The target was pyridoxamine 5'-phosphate oxidase from Microlunatus endophyticus.

Target sequence: MIRGYRPLSAVLSIVGVMPLSIHEREQFLAEPIWYDYEPGGVAWVLSRPESRKAKLISEAGRFTLLVRRATPTTRYVSIEGPVIDFGPSTEDEVRRMARRYLPRDAVEPYVDFARREHRIRMRPEHWLSSDLG

Starting nanobody, numbered sequentially along the chain: QVQLQESGGGLVQPGGSLRLSCAASGSISSMNVMGWYRQTPGNQRELVATITSNGATRYADSLKGRFTISRENAENTVYLQMNSLKPEDTAIYYCKYISFDEDRGSSSYWGQGTQVTVSS

The two are predicted to dock like this:
């Protein structure tokens, strides 16, 4: 049993078009993000709805997560698919994600902080993996 | 890459007051929590109070009402006002800074500690 181990963040990647007052611009974003899986293979993330990443996800309707799995061997997996749910998170959802990534004494402070996070669920449709093992 | 400087400790009579301060410098995130913990010899550090960068506070139950945490975000400085001090409050008081970062989770930094002694 690995005590205190926290999963690595995924790398979020999206390409979308964001409307601007004068011009629409194609936007590309790649940045780290916390993620988790639900039963049935649904991936989910949290984001503030006003963030650049949340706006791009909403516009594109899809996104990619690059994740690293260490067991049984080191493997990188890219998962991509449509957004299936995008709405306000509950405190319990925020707490569940925080427990994956934060030490115990930081979880409740983070929940206090992150009250405006939205939950974004994606159903993976495309996979690409490589084993570095 | 975050440095913490505590001050304001010292010797005080029972019933007296002290105000601790902790200034954070370096790579300060907009999403952080600062707070105070205290430690007596032979014991683990215990929570005293925390305050988030957006103003949410949390206190150890036994200290609520006597201690007040506040912060000045322009200076990245947190304060602990300690009133009605008792000999049992004698401890080393440590500032803690926690930043939240979606690519690394969290980072924690501790101050060097400042001694508070309550004695006649």
């Amino acid at each position: 049993m690995i005590r205190g181990y926290r999963p690595l963040s995924a790398v979020l990647s999206i390409v979308g078009v964001m409307p601007l007052s004068i011009h629409e611009r194609e936007q590309f974003l790649a940045e780290p993000i916390w993620y988790d899986y639900e039963p049935g293979g649904v991936a989910w993330v949290l984001s503030r709805p006003e963030s650049r990443k949340a706006k791009l996800i909403s516009e594109a309707g899809r996104f990619t997560l690059l994740v690293r799995r260490a067991t049984p061997t080191t493997r990188y997996v890219s998962i991509e698919g449509p957004v299936i749910d995008f709405g306000p998170s509950t405190e319990d959802e925020v707490r569940r994600m925080a427990r994956r990534y934060l030490p115990r004494d930081a979880v409740e402070p983070y929940v206090d902080f992150a009250r405006r996070e939205h939950r974004i669920r994606m159903r993976p449709e495309h996979w690409l993996s490589s084993d570095l093992g | 890459q975050v440095q913490l400087q505590e001050s304001g400790g010292g010797l005080v009579q029972p019933g007296g007051s002290l105000r601790l301060s902790c200034a954070a410098s370096g790579s300060i995130s907009s999403m952080n929590v600062m707070g105070w913990y205290r430690q007596t010899p032979g014991n683990q550090r215990e929570l005293v109070a925390t305050i988030t960068s957006n103003g949410a506070t949390r206190y150890a139950d036994s200290l609520k009402g006597r201690f007040t945490i506040s912060r000045e975000n322009a200076e990245n400085t947190v304060y602990l006002q300690m009133n009605s001090l008792k000999p049992e409050d004698t401890a080393i008081y440590y500032c803690k800074y926690i930043s939240f970062d979606e690519d690394r989770g969290s980072s924690s930094y501790w101050g060097q500690g400042t001694q508070v002694t309550v004695s006649s």

All structures and binding outcomes described here were computed predictions, not measurements.

The first candidate, S106V in CDR3, was predicted to be neutral for binding. Neither the serine nor the valine version could be placed reliably on the target, leaving no contacts to interpret, and the starting design was kept.

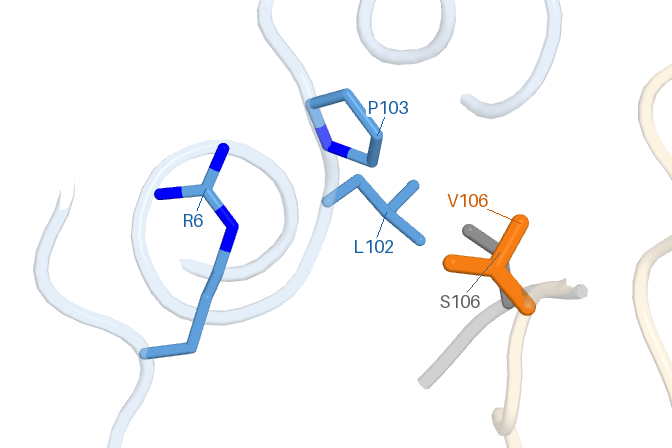
S106V near target R6, L102 and P103, with the old side chain in gray, the new in orange and target residues in blue. These views use one predicted model apiece and draw its polar contacts as dashes; the text goes by what most predictions agree on, which may be fewer bonds.

The N54R variant, altered in CDR2, was a stronger predicted binder than the starting design. A credible pose now emerged, in which the arginine lay against target F113 and hydrogen-bonded to its backbone. A long, positive side chain plausibly suited this acidic stretch of the target. This became the best design so far.

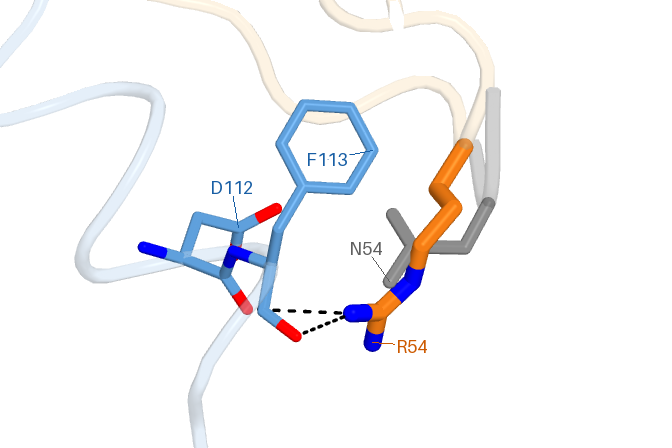
N54R beside target D112 and F113.

M31R in CDR1 probably left the binder holding the target just as tightly. Arginine rested on target F113 as methionine had, presumably through its aliphatic stem, although binder R54 lost its backbone hydrogen bond and binder A56 left target D112. The mutation was not retained.

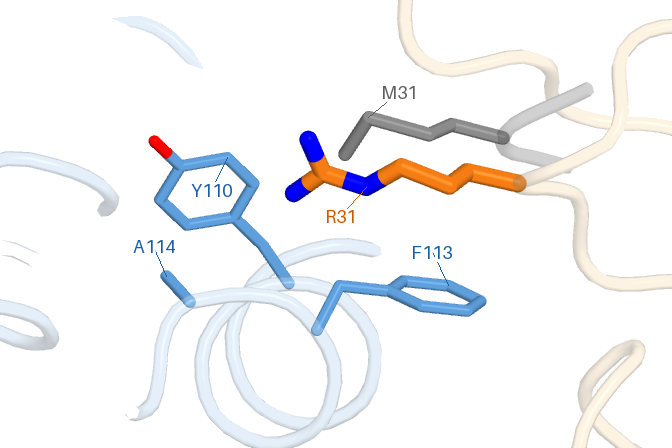
M31R near target Y110, F113 and A114.

For predicted binding, D103R in CDR3 was beneficial, and it was carried forward. Both residues packed against target P32, so the local contact did not explain the gain. Elsewhere, binder R54 gained a salt bridge to target E117 and packing against target R48, and binder T52 met target D112, while binder Y37, A56 and R58 lost some contacts. Reversing the charge may have favored the approach to an acidic surface.

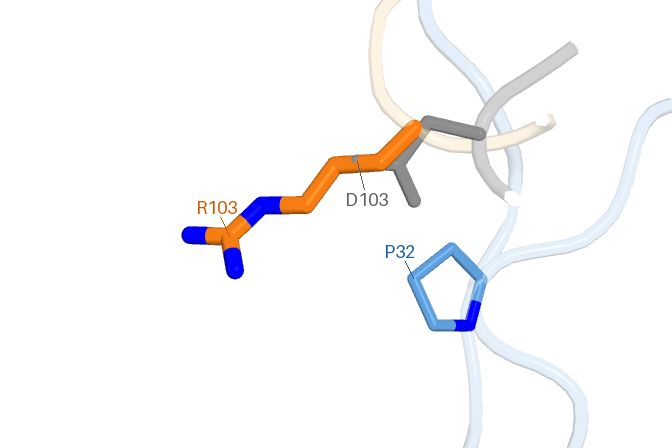
D103R beside target P32, with the old binder laid onto the new pose.

The T52V variant was a far weaker predicted binder than the best design so far. Valine preserved the threonine's packing on target D112 and F113, but binder R54 lost its salt bridge to target E117, and binder E102 its packing on target W34. Since the two side chains are similar in shape, the loss of polarity beside an aspartate may have mattered.

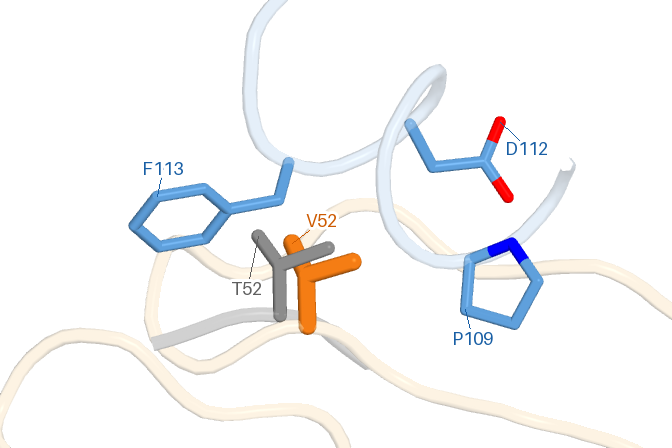
T52V among target P109, D112 and F113.

V33F in CDR1 was expected to leave the binder attached less tightly. Valine had touched only target P109, whereas phenylalanine also reached D105 and A106. Binder Y37 gained contact with target D105, but binder T52 shifted from target D112 to P109, and binder R54 lost target R48 and E117. The ring seemed to add local contact at the expense of the fit of CDR2.

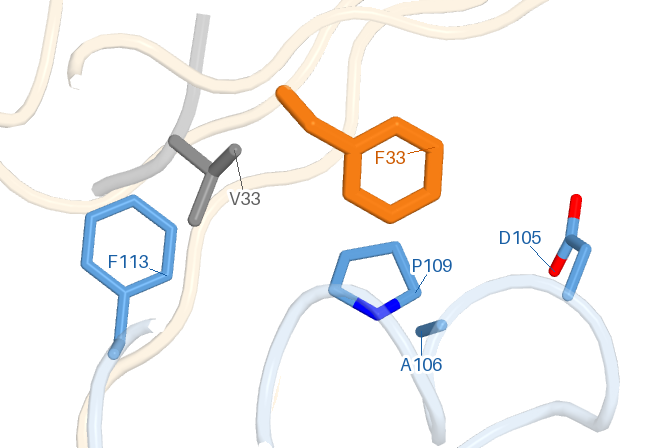
V33F near target D105, A106, P109 and F113.

Together, M31V and F100I were predicted to be highly detrimental. Methionine had packed on target F113, and phenylalanine against target L102, P109, Y110 and F113; with shorter, branched replacements, no reliable pose remained. Poorer filling of this hydrophobic patch was a likely cause, though the two effects could not be separated.

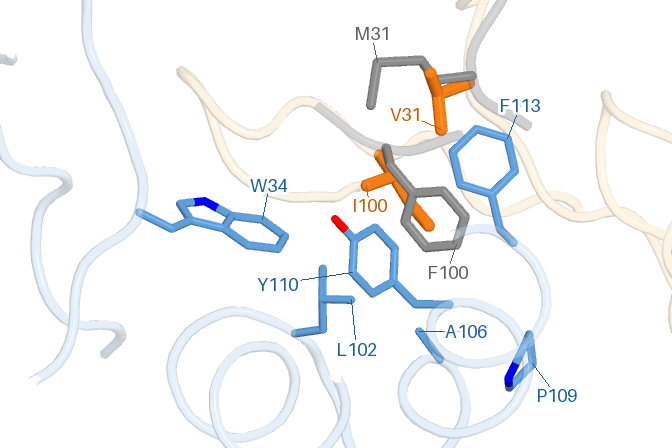
F100I and M31V with target W34, L102, A106, P109, Y110 and F113.

The candidate combining R54V and G105L was a much weaker binder in the prediction, and it too lacked a dependable pose. Valine could not reproduce the arginine's polar bonds to target F113 and E117. Leucine added bulk where glycine had only grazed target W34, Y101 and L102. Either change could have been responsible.

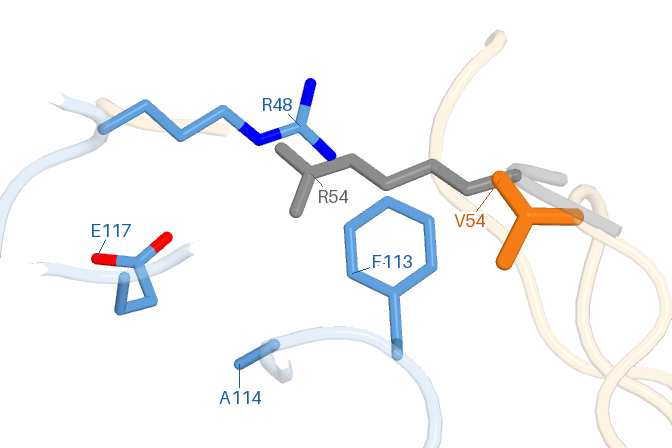
R54V near target R48, F113, A114 and E117.

R58L with K96Q probably loosened binding greatly. Binder R58 had formed salt bridges with target E108 and D112, and binder K96 with target D105. With those charges removed, the binder could no longer be placed with confidence. This suggested that pairing with the acidic helix mattered, without showing which residue mattered more.

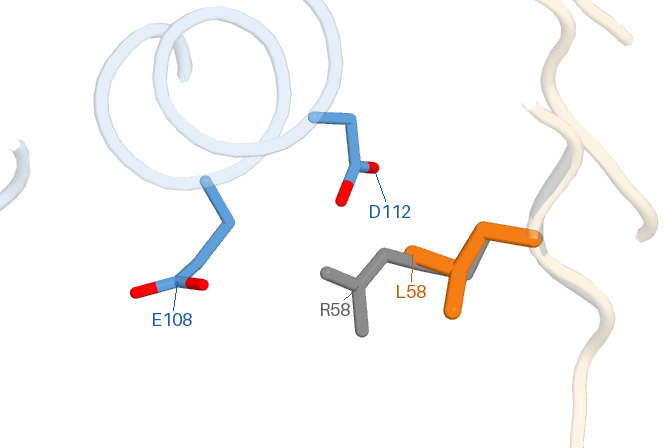
R58L near target E108 and D112, with the variant laid onto the earlier design's pose.

The reversion R54N was detrimental to predicted binding. Asparagine kept the packing and backbone hydrogen bond at target F113 but lost the contacts with target E117 and R48, and binder F100 slipped off F113. Length and positive charge appeared worthwhile here, despite the like charge of target R48 nearby.

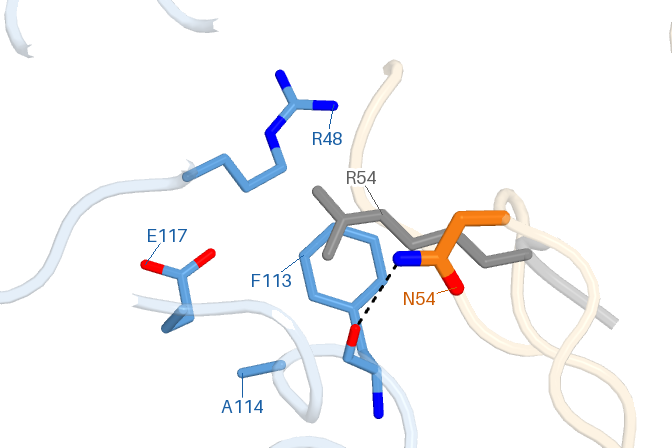
R54N near target R48, F113, A114 and E117.

The variant carrying M31R and E102P was a far stronger predicted binder, and both mutations entered the best design so far. Position 31 still packed on target F113. Proline kept the glutamate's backbone hydrogen bond to target S9, lost the one to W34, and extended its packing from W34 to P32 and I33. Binder Y37 regained its hydrogen bond to target D105 and binder A56 its contact with D112, while binder I98 and F100 left target P109. Because M31R alone had been neutral in an earlier background, proline was the likelier source of the gain, perhaps by stiffening CDR3 and replacing a charge on a nonpolar surface.

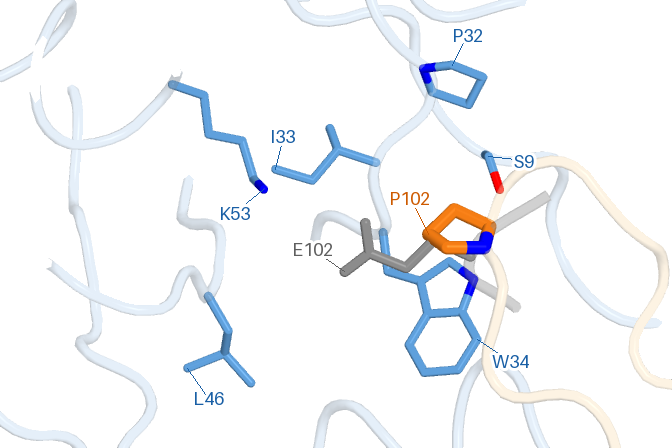
E102P with target S9, P32, I33, W34, L46 and K53.

R54K was expected to leave binding just as tight, and arginine was kept. Lysine maintained the packing and backbone hydrogen bond at target F113 without engaging R48 or E117, and binder F100 regained target P109. Taken with the asparagine result, this implied that a long, positive side chain mattered more than the particular salt bridge.

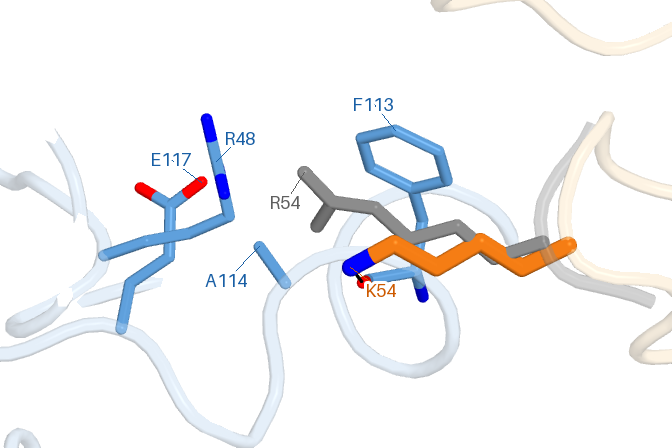
R54K near target R48, F113, A114 and E117.

For binding, R58N was predicted to be strongly detrimental. Arginine had packed on target E108 and P109 and formed salt bridges with E108 and D112, whereas asparagine held no stable contact. Binder R54 also lost its bridge to target E117. A short, polar group apparently could not substitute for reach and charge.

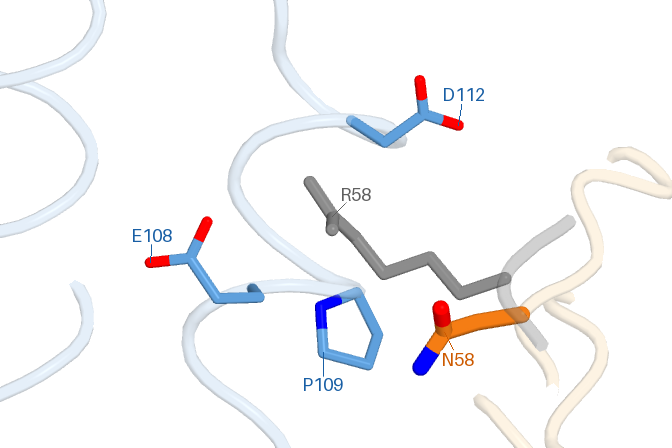
R58N near target E108, P109 and D112.

The R58A variant was a far weaker predicted binder than the best design so far. Alanine made none of the arginine's contacts, and the disturbance spread along CDR2, with binder R54 leaving target R48 and E117 and binder A56 leaving D112. Both single substitutions thus pointed to binder R58 as an anchor for the loop.

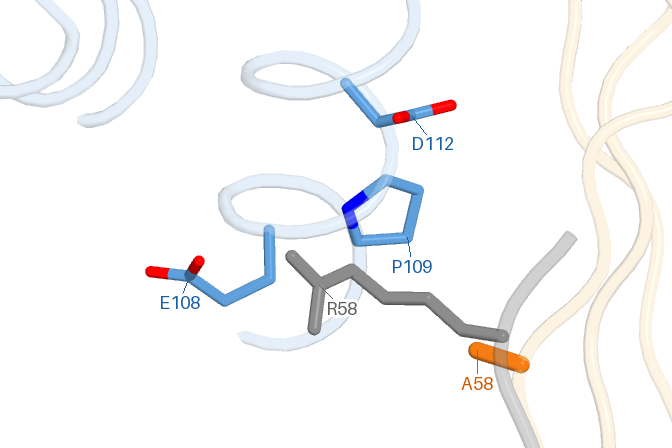
R58A near target E108, P109 and D112.

T52E with S106T probably left the strength of binding unchanged, and neither was adopted. Glutamate kept the packing on target F113 but not on P109. At binder position 106, threonine merely brushed target R6, whereas serine had packed on L102 and hydrogen-bonded to the backbone of Y101. Binder R54 lost target E117, while binder F100 gained P109. Unless the effects cancelled, the serine's contacts were dispensable, and position 52 accepted a polar replacement more readily than valine.

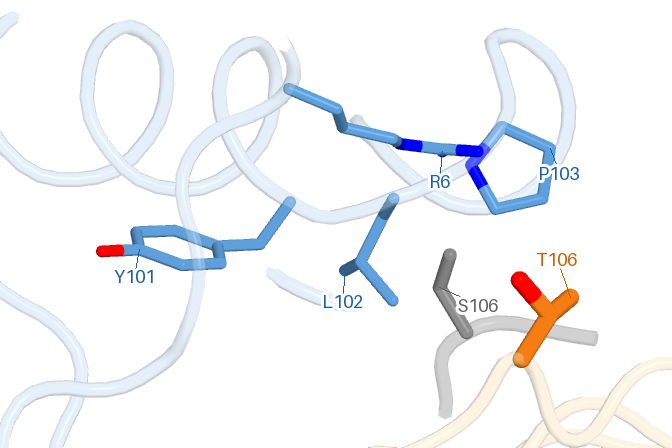
S106T near target R6, Y101, L102 and P103.

R31K was neutral for predicted binding and was not retained. Lysine lay against target F113 as arginine and methionine had, suggesting that a long, flexible side chain sufficed whatever its tip.

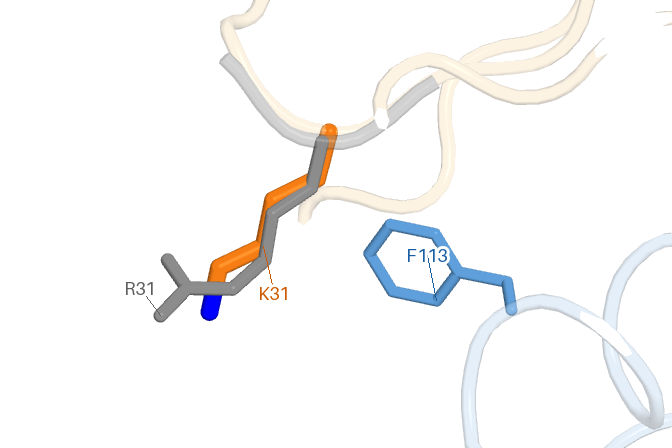
R31K beside target F113.

The F100P variant was predicted to bind far more weakly. Phenylalanine had nestled against target L102, Y110 and F113, and with proline no trustworthy pose was found. This single mutation showed the importance of the position, although lost aromatic packing could not be distinguished from a distorted CDR3 backbone.

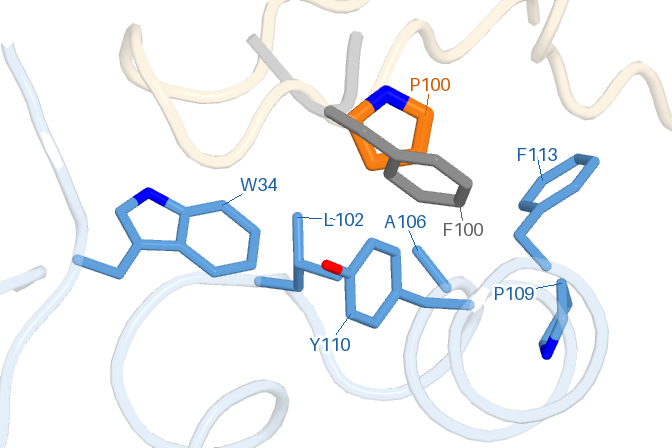
F100P with target W34, L102, A106, P109, Y110 and F113.

T57Q in CDR2 was expected to leave the binder holding on about as tightly, and threonine was kept. Both residues only skimmed target D112, consistent with a peripheral position.

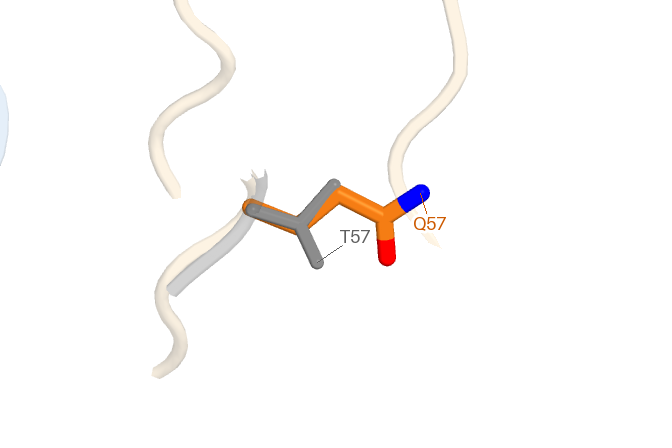
T57Q, with no target residue close enough to be drawn.

The best design overall carried M31R, N54R, E102P and D103R. It had a confidently modelled interface and was predicted to bind far better than the starting nanobody.

Final sequence: QVQLQESGGGLVQPGGSLRLSCAASGSISSRNVMGWYRQTPGNQRELVATITSRGATRYADSLKGRFTISRENAENTVYLQMNSLKPEDTAIYYCKYISFDPRRGSSSYWGQGTQVTVSS

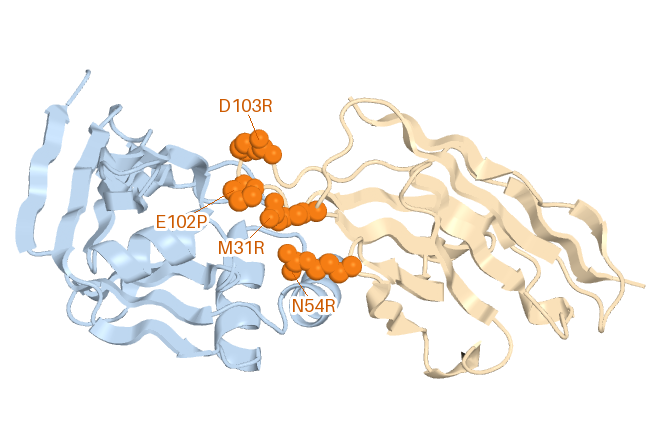
The final complex, with the target in pale blue, the binder in pale orange and side chains that differ from the start as orange spheres.

The predictions favored a binder that met the acidic face of the target helix with positive charge and covered the neighboring hydrophobic surface. The clearest requirements were arginine at binder position 58, paired with target E108 and D112, and phenylalanine at binder position 100, against target L102, Y110 and F113. Binder position 54 favored arginine or lysine beside target F113. Binder K96 and Y37 engaged target D105, although neither was tested alone.

At the target patch formed by P32, I33 and W34, the predictions favored proline at binder position 102 and arginine over aspartate at 103. Binder position 31 accepted several long side chains, while 57 and 106 appeared tolerant. The changes to avoid were short, uncharged residues at binder positions 54 and 58, proline at 100, valine in place of the polar residue at 52, and a bulky ring at 33.